# Design review: a minibinder against an Oscillatoriales sulfotransferase

A phenylalanine stood out among the leucines and charged side chains of a helix near the C-terminus of the target, a sulfotransferase from Oscillatoriales. That helix and a neighboring patch of strands and loops formed the site for a helical minibinder of 75 residues. All structures and effects described here were computed, and none was confirmed by experiment.

Target sequence, possibly one domain of the protein: MAKNKEVHILEVVLVPKEDCESLLDFKIDRPQAEAKLNSAEIEFSGWVLGKTLPAIAVEILQGEKIVKTISVSDSRPDVAKVYPDAPSASISGFKEIIDLGEFSGENELTVQAILRDDSIVTIGQVRFQTPESAQVSESPTVISSEKLERARADLERSRQFLEQVKADLAKYEVNP

Starting binder: NLEELFDKYGGPNELTIKYKSAGISDSEFDNILKYLSEEEKKELKEKFEKNKKMMKELLKKYKKLEKKYKKLKKQ

Predicted starting complex, target first:
Amino acid sequence: MAKNKEVHILEVVLVPKEDCESLLDFKIDRPQAEAKLNSAEIEFSGWVLGKTLPAIAVEILQGEKIVKTISVSDSRPDVAKVYPDAPSASISGFKEIIDLGEFSGENELTVQAILRDDSIVTIGQVRFQTPESAQVSESPTVISSEKLERARADLERSRQFLEQVKADLAKYEVNP
Amino acid sequence: NLEELFDKYGGPNELTIKYKSAGISDSEFDNILKYLSEEEKKELKEKFEKNKKMMKELLKKYKKLEKKYKKLKKQ
Repeated sequence: MAKNKEVHILEVVLVPKEDCESLLDFKIDRPQAEAKLNSAEIEFSGWVLGKTLPAIAVEILQGEKIVKTISVSDSRPDVAKVYPDAPSASISGFKEIIDLGEFSGENELTVQAILRDDSIVTIGQVRFQTPESAQVSESPTVISSEKLERARADLERSRQFLEQVKADLAKYEVNP
Repeated sequence: NLEELFDKYGGPNELTIKYKSAGISDSEFDNILKYLSEEEKKELKEKFEKNKKMMKELLKKYKKLEKKYKKLKKQ
């Protein structure tokens, strides 16, 4: 069994939508405040609507460091029913699994929406707590091997994306 | 045609987001390096930097195509 690491979601705070001039509305569906989870791989999900420009990403930050970038592209017909005139309302959802296993103790994440013009709007914070690493005893060699293989896979996935973009661009680089 | 390309990837900002979401962030990468030997660090750093360089080159080309595309439509 993979090592269990308990994550306690202490607080999920949303910025009032009235304070977000470029956003129409938004919600963080998960994680939920006061949730006690037996996994460090935590779902971050919700939806974001811009007033005039669609949101294209949600970024999760610790301080100024980007922990994860999540595309806003998930189907949300329920949101589109409530906000039929909002840009891209039917694909306003975001959902990603984020590994919080590298954190220790109490930490805070800032959640920011990115609009199509690259403007950035903070929409909330998530505070959480993880157990101290001293209670989790793993061999350094085992940890290194798992992290190395994950990193190789992630880098290969990025490389494959880039090769696809390169191939697609090559179709349009032929001198006409 | 160019319309098909931009339907697939969106604008340059959306392409950048797709790249970021497909892989590993700078923060995630830095955290992993702490657990690796110097030889393993060298391997991953080289791959990481090669990907970033390739993305920069592709994004530059993509932005040029976007300018051409915008001239062909009503902007």

Each trial edited the parent, meaning the best binder up to that point, and was compared with it.

1. Met54→Glu left predicted binding unchanged. In binder helix 4, the methionine had rested against target Leu162, Glu163 and Lys166. Glutamate formed a salt bridge with Lys166 but also approached the like charge of Glu163, so gains and costs may have canceled. The edit was not kept.

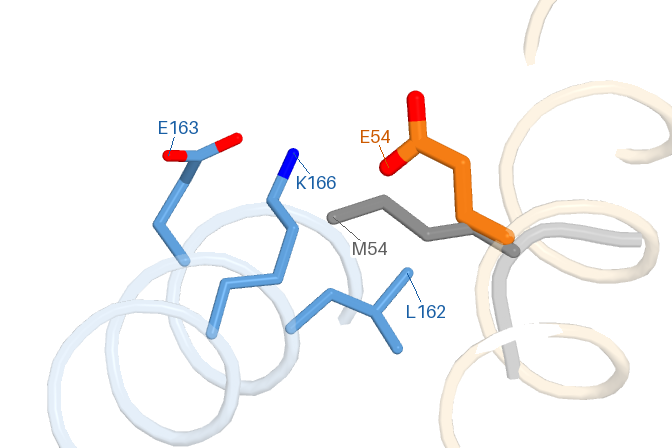
Met54→Glu beside target Leu162, Glu163 and Lys166, with the old side chain gray, the new one orange and target residues blue. Here and below, any dashes link polar atoms that lie close in one sampled model; only those that persist from model to model count as bonds in the text.

2. Tyr35→Lys/Lys61→Arg was computed to be neutral, and the parent stayed. The tyrosine in binder helix 3 had hydrogen-bonded to target Glu102 and Ser144 and lain against Ile143 and Lys147; lysine retained only the Ile143 contact. In helix 4, arginine preserved the salt bridge to target Glu173. The contacts did not explain why the losses were tolerated.

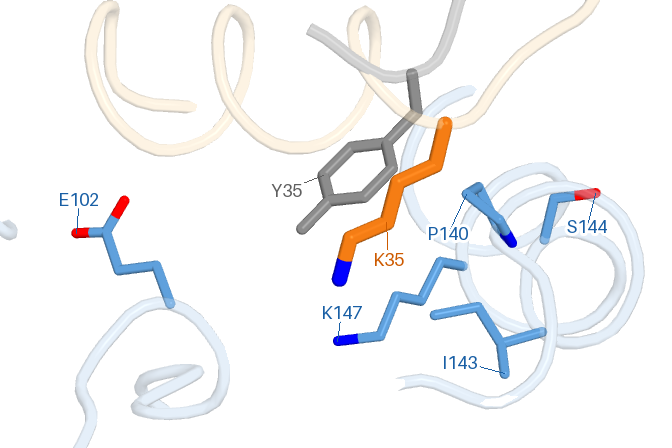
Tyr35→Lys with target Glu102, Ile143, Ser144 and Lys147.

3. Asn13→Glu made no appreciable difference to predicted binding and was set aside. The asparagine in binder helix 2 had hydrogen-bonded to target Asp118 and the backbone of Arg116, whereas glutamate simply leaned on Arg116. Salt bridges to target Glu59 and Lys68 also disappeared, suggesting that this parent did not depend on those polar links.

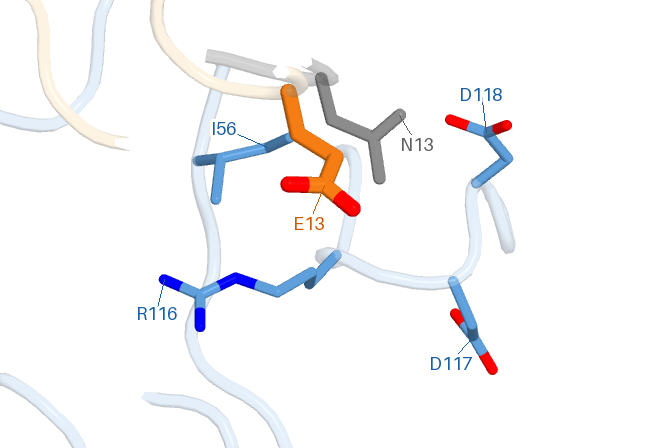
Asn13→Glu near target Ile56, Arg116, Asp117 and Asp118.

4. With Ser25→Thr, predicted binding stayed about the same. This binder loop serine had hydrogen-bonded to the backbone of target Ile66 and Val67, while the branched threonine only grazed Ile66 and Thr69. Those bonds apparently contributed little, though serine remained in the parent.

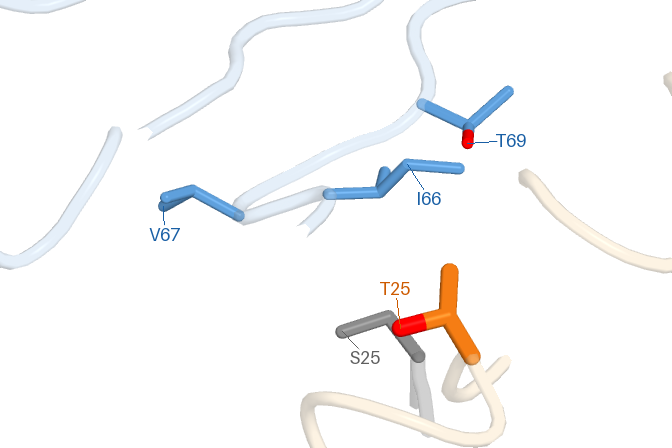
Ser25→Thr alongside target Ile66, Val67 and Thr69.

5. Lys61→Asn was predicted neither to improve nor to impair binding, and was dropped. The shorter, neutral side chain in binder helix 4 gave up the salt bridge to target Glu173 and scarcely reached that residue or Leu169. A positive charge here therefore seemed optional.

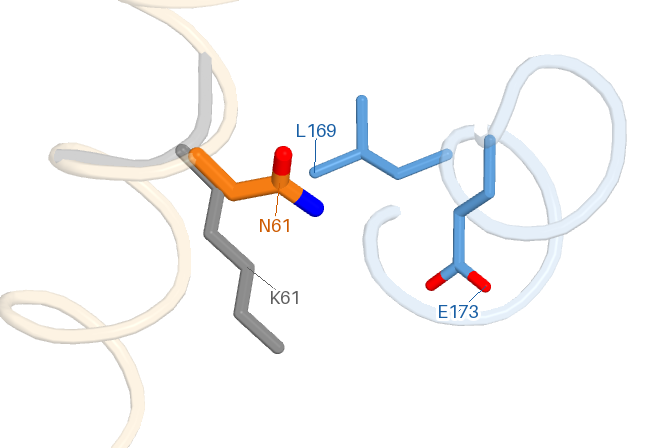
Lys61→Asn opposite target Leu169 and Glu173.

6. Asn51→Glu was predicted to improve binding. From binder helix 4, asparagine had hydrogen-bonded to the backbone of target Leu155 and touched Arg159 and Leu162. Glutamate lay along these residues and hydrogen-bonded to target Ser158. Elsewhere, binder Tyr19 met Ser158 and binder Ile24 met target Ala151 and Leu155, while binder Ile32 left Ala151. The extra methylene plausibly let the side chain cover the leucines while its carboxylate reached the serine hydroxyl. This design became the parent.

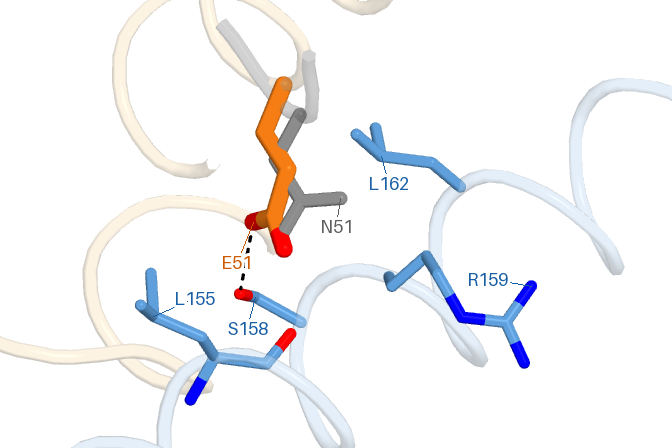
Asn51→Glu among target Leu155, Ser158, Arg159 and Leu162.

7. Predicted binding was unchanged by Ala22→Lys. This position in binder helix 2 kept its backbone hydrogen bond to target Arg157 and its contact with Ser158, and the longer chain also reached Phe161. Loss of the salt bridge between binder Asp30 and target Lys65 may have offset that gain. Alanine was retained.

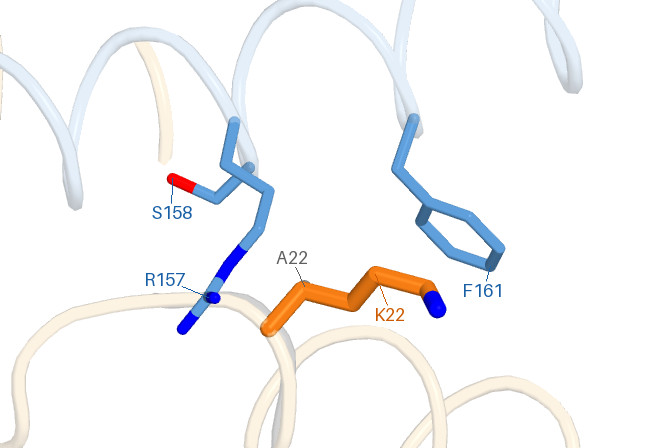
Ala22→Lys next to target Arg157, Ser158 and Phe161.

8. Asn13→Asp/Asn31→Ser was computed to be unfavorable and was discarded. Aspartate lost the hydrogen bond to the target Arg116 backbone and placed a negative charge near Asp118. In binder helix 3, serine gave up a marginal contact with target Glu102. Salt bridges to target Glu59 and Lys65 were also lost, although binder Ser21 gained a hydrogen bond to target Ser71. Repulsion may have contributed, but glutamate had been tolerated at position 13, and neither edit was tested alone.

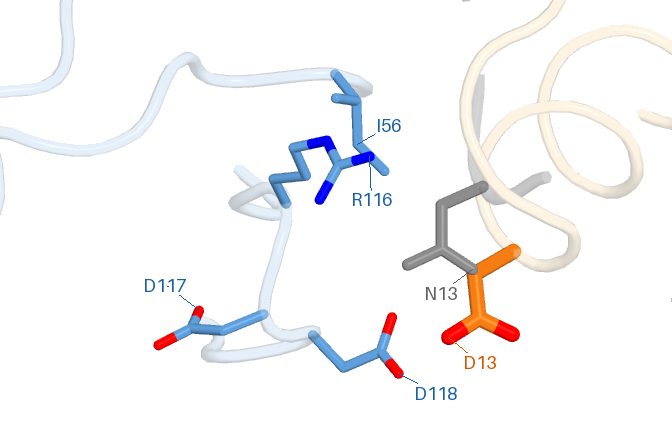
Asn13→Asp with target Ile56, Arg116, Asp117 and Asp118.

9. Glu51→Ile reduced predicted binding, so glutamate stayed. Isoleucine still touched target Leu155, Ser158 and Arg159, but missed Leu162 and could not hydrogen-bond to the serine. The contacts that binder Tyr19 and Ile24 had gained in trial 6 vanished too. Reach and a polar tip seemed to suit this spot better than branched hydrophobic bulk.

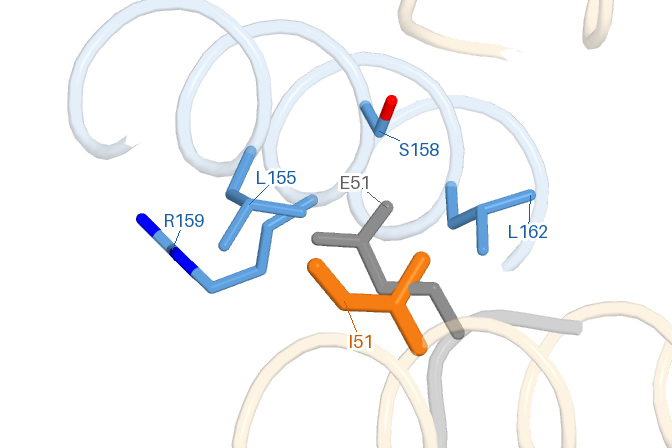
Glu51→Ile facing target Leu155, Ser158, Arg159 and Leu162.

10. Asn13→Tyr/Glu51→Trp was predicted to impair binding severely. Tyrosine traded the hydrogen bond to the target Arg116 backbone for contact with Ile56 and Asp118. Tryptophan lay against target Leu155, Arg159 and Leu162 but, like the original asparagine, bonded to the Leu155 backbone instead of Ser158. Links to target Glu59 and Ile66 also broke. The large rings may have shifted the binder, though their separate effects were unresolved. Neither was kept.

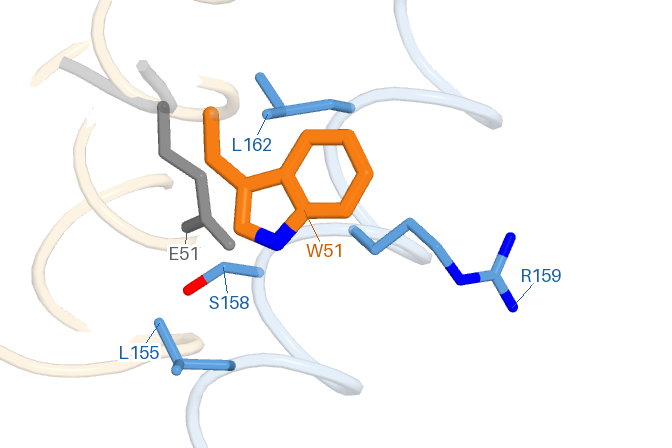
Glu51→Trp beside target Leu155, Ser158, Arg159 and Leu162.

11. Lys20→Arg/Lys47→Gln was computed to be favorable, and both edits were carried forward. In binder helix 2, arginine maintained the salt bridge to target Glu59 and the contact with Thr69, which binder Ser21 now also touched. In helix 4, lysine had sat near the positive charge of target Arg152, whereas neutral glutamine settled against Leu155. Relief of repulsion was a plausible reason, but the trial isolated neither edit.

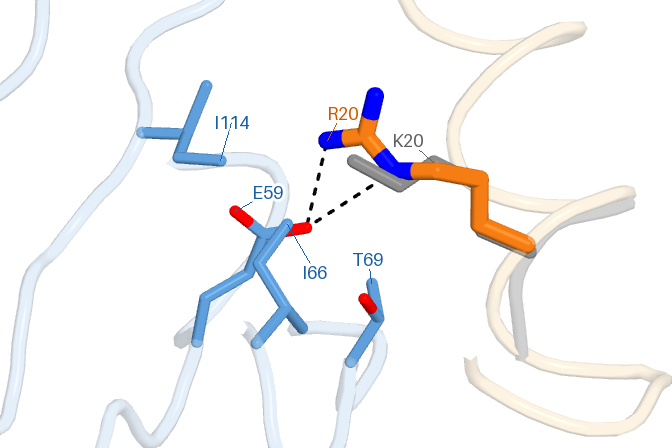
Lys20→Arg with target Glu59, Ile66, Thr69 and Ile114.

12. Asp30→Glu had no clear effect on predicted binding and was not adopted. Either acid in binder helix 3 formed a salt bridge with target Lys65, so the added length seemed to offer nothing new.

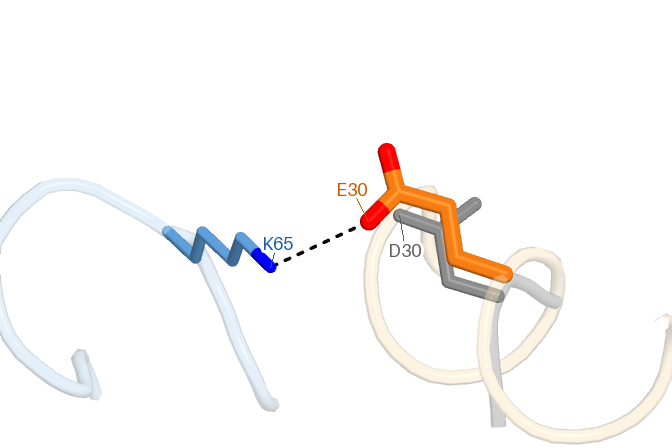
Asp30→Glu near target Lys65.

13. Predicted binding was improved by Leu15→Val/Leu44→Met, which gave the next parent. In binder helix 2, the smaller valine stayed against target Phe161 but lost Val165. In helix 4, leucine had touched only target Leu148 in the parent, while methionine extended to Ala151 and Leu155 as well; binder Phe48 lost its contact with Leu155. The flexible methionine may have fitted this hydrophobic stretch better, although credit could not be divided between the edits.

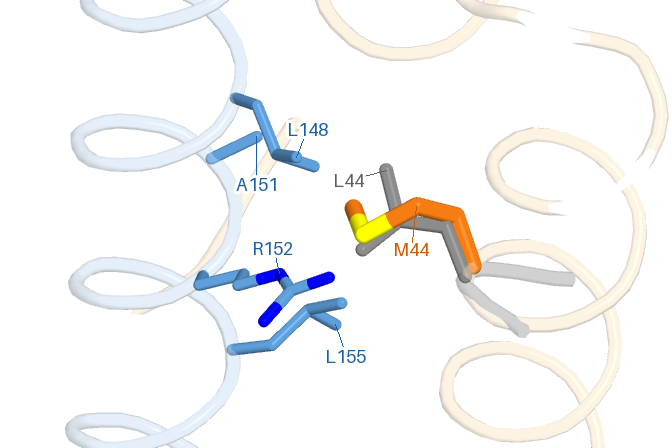
Leu44→Met alongside target Leu148, Ala151, Arg152 and Leu155.

14. Leu2→Tyr was computed to be neutral, leaving the parent in place. Both side chains in binder helix 1 rested on target Tyr172, so the ring found no new partner. Elsewhere, binder Leu5 parted from target Leu169, and binder Tyr35 from target Ile143.

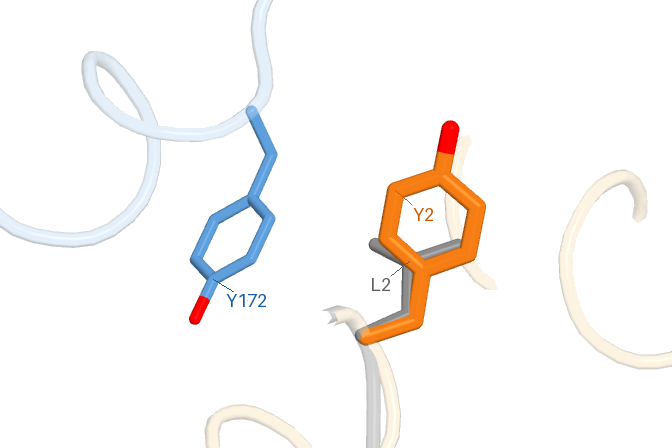
Leu2→Tyr next to target Tyr172.

15. Asn13→Ser/Ile17→Val left predicted binding much as it was, and neither edit was retained. In binder helix 2, serine kept the hydrogen bond to the target Arg116 backbone and added one to Asp118. Valine still met target Ile56 and Ala57 but fell short of Thr69. A polar gain may have balanced a packing loss, or both may have mattered little.

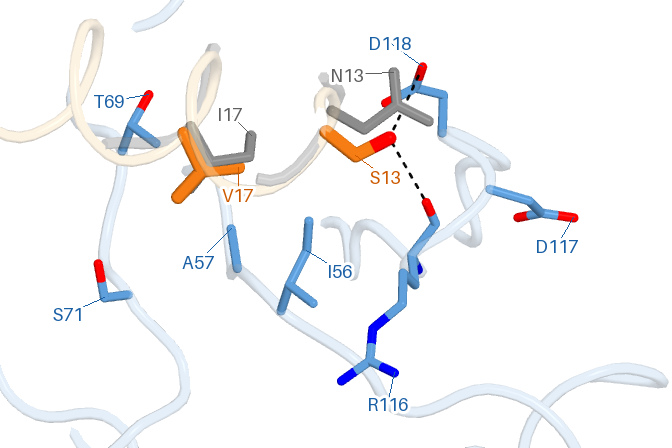
Asn13→Ser/Ile17→Val with target Ile56, Ala57, Thr69, Arg116 and Asp118.

The best design came from trial 13 and carried Leu15→Val/Lys20→Arg/Leu44→Met/Lys47→Gln/Asn51→Glu. Its predicted binding was greatly improved over the start, and its interface was modeled with confidence.

Final binder: NLEELFDKYGGPNEVTIKYRSAGISDSEFDNILKYLSEEEKKEMKEQFEKEKKMMKELLKKYKKLEKKYKKLKKQ

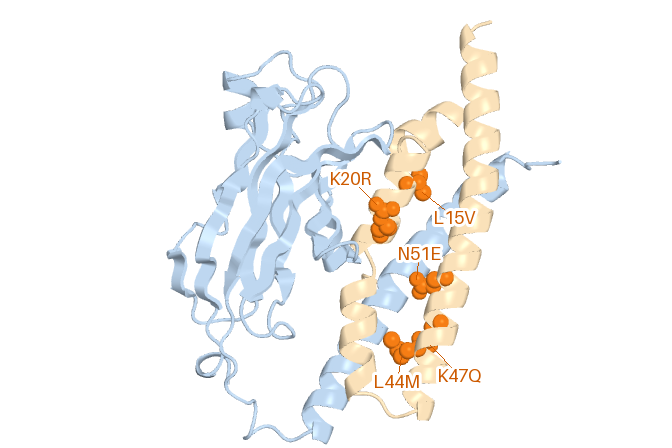
The final complex, with the target pale blue, the binder pale orange and side chains that differ from the start as orange spheres.

Against this target, the predictions favored nonpolar coverage of the helix. Binder Met44 covered target Leu148, Ala151 and Leu155; binder Tyr9, Val15 and Tyr19 gathered around target Phe161; and binder Met55, Leu58, Tyr62 and Leu65 continued from target Leu162 to Tyr172, though most of these positions were never varied. The clearest single preference was glutamate at binder position 51, long enough to lie along the helix and able to hydrogen-bond to target Ser158.

Paired edits gave less certain support for neutral glutamine at binder position 47, arginine at 20 facing target Glu59, and a small hydrogen-bond donor at 13. Binder positions 2, 22, 25, 30, 35, 54 and 61 tolerated the substitutions tried without benefit. The predictions argued against isoleucine at 51, against aspartate at 13 combined with serine at 31, and most strongly against large aromatic rings at 13 and 51 together.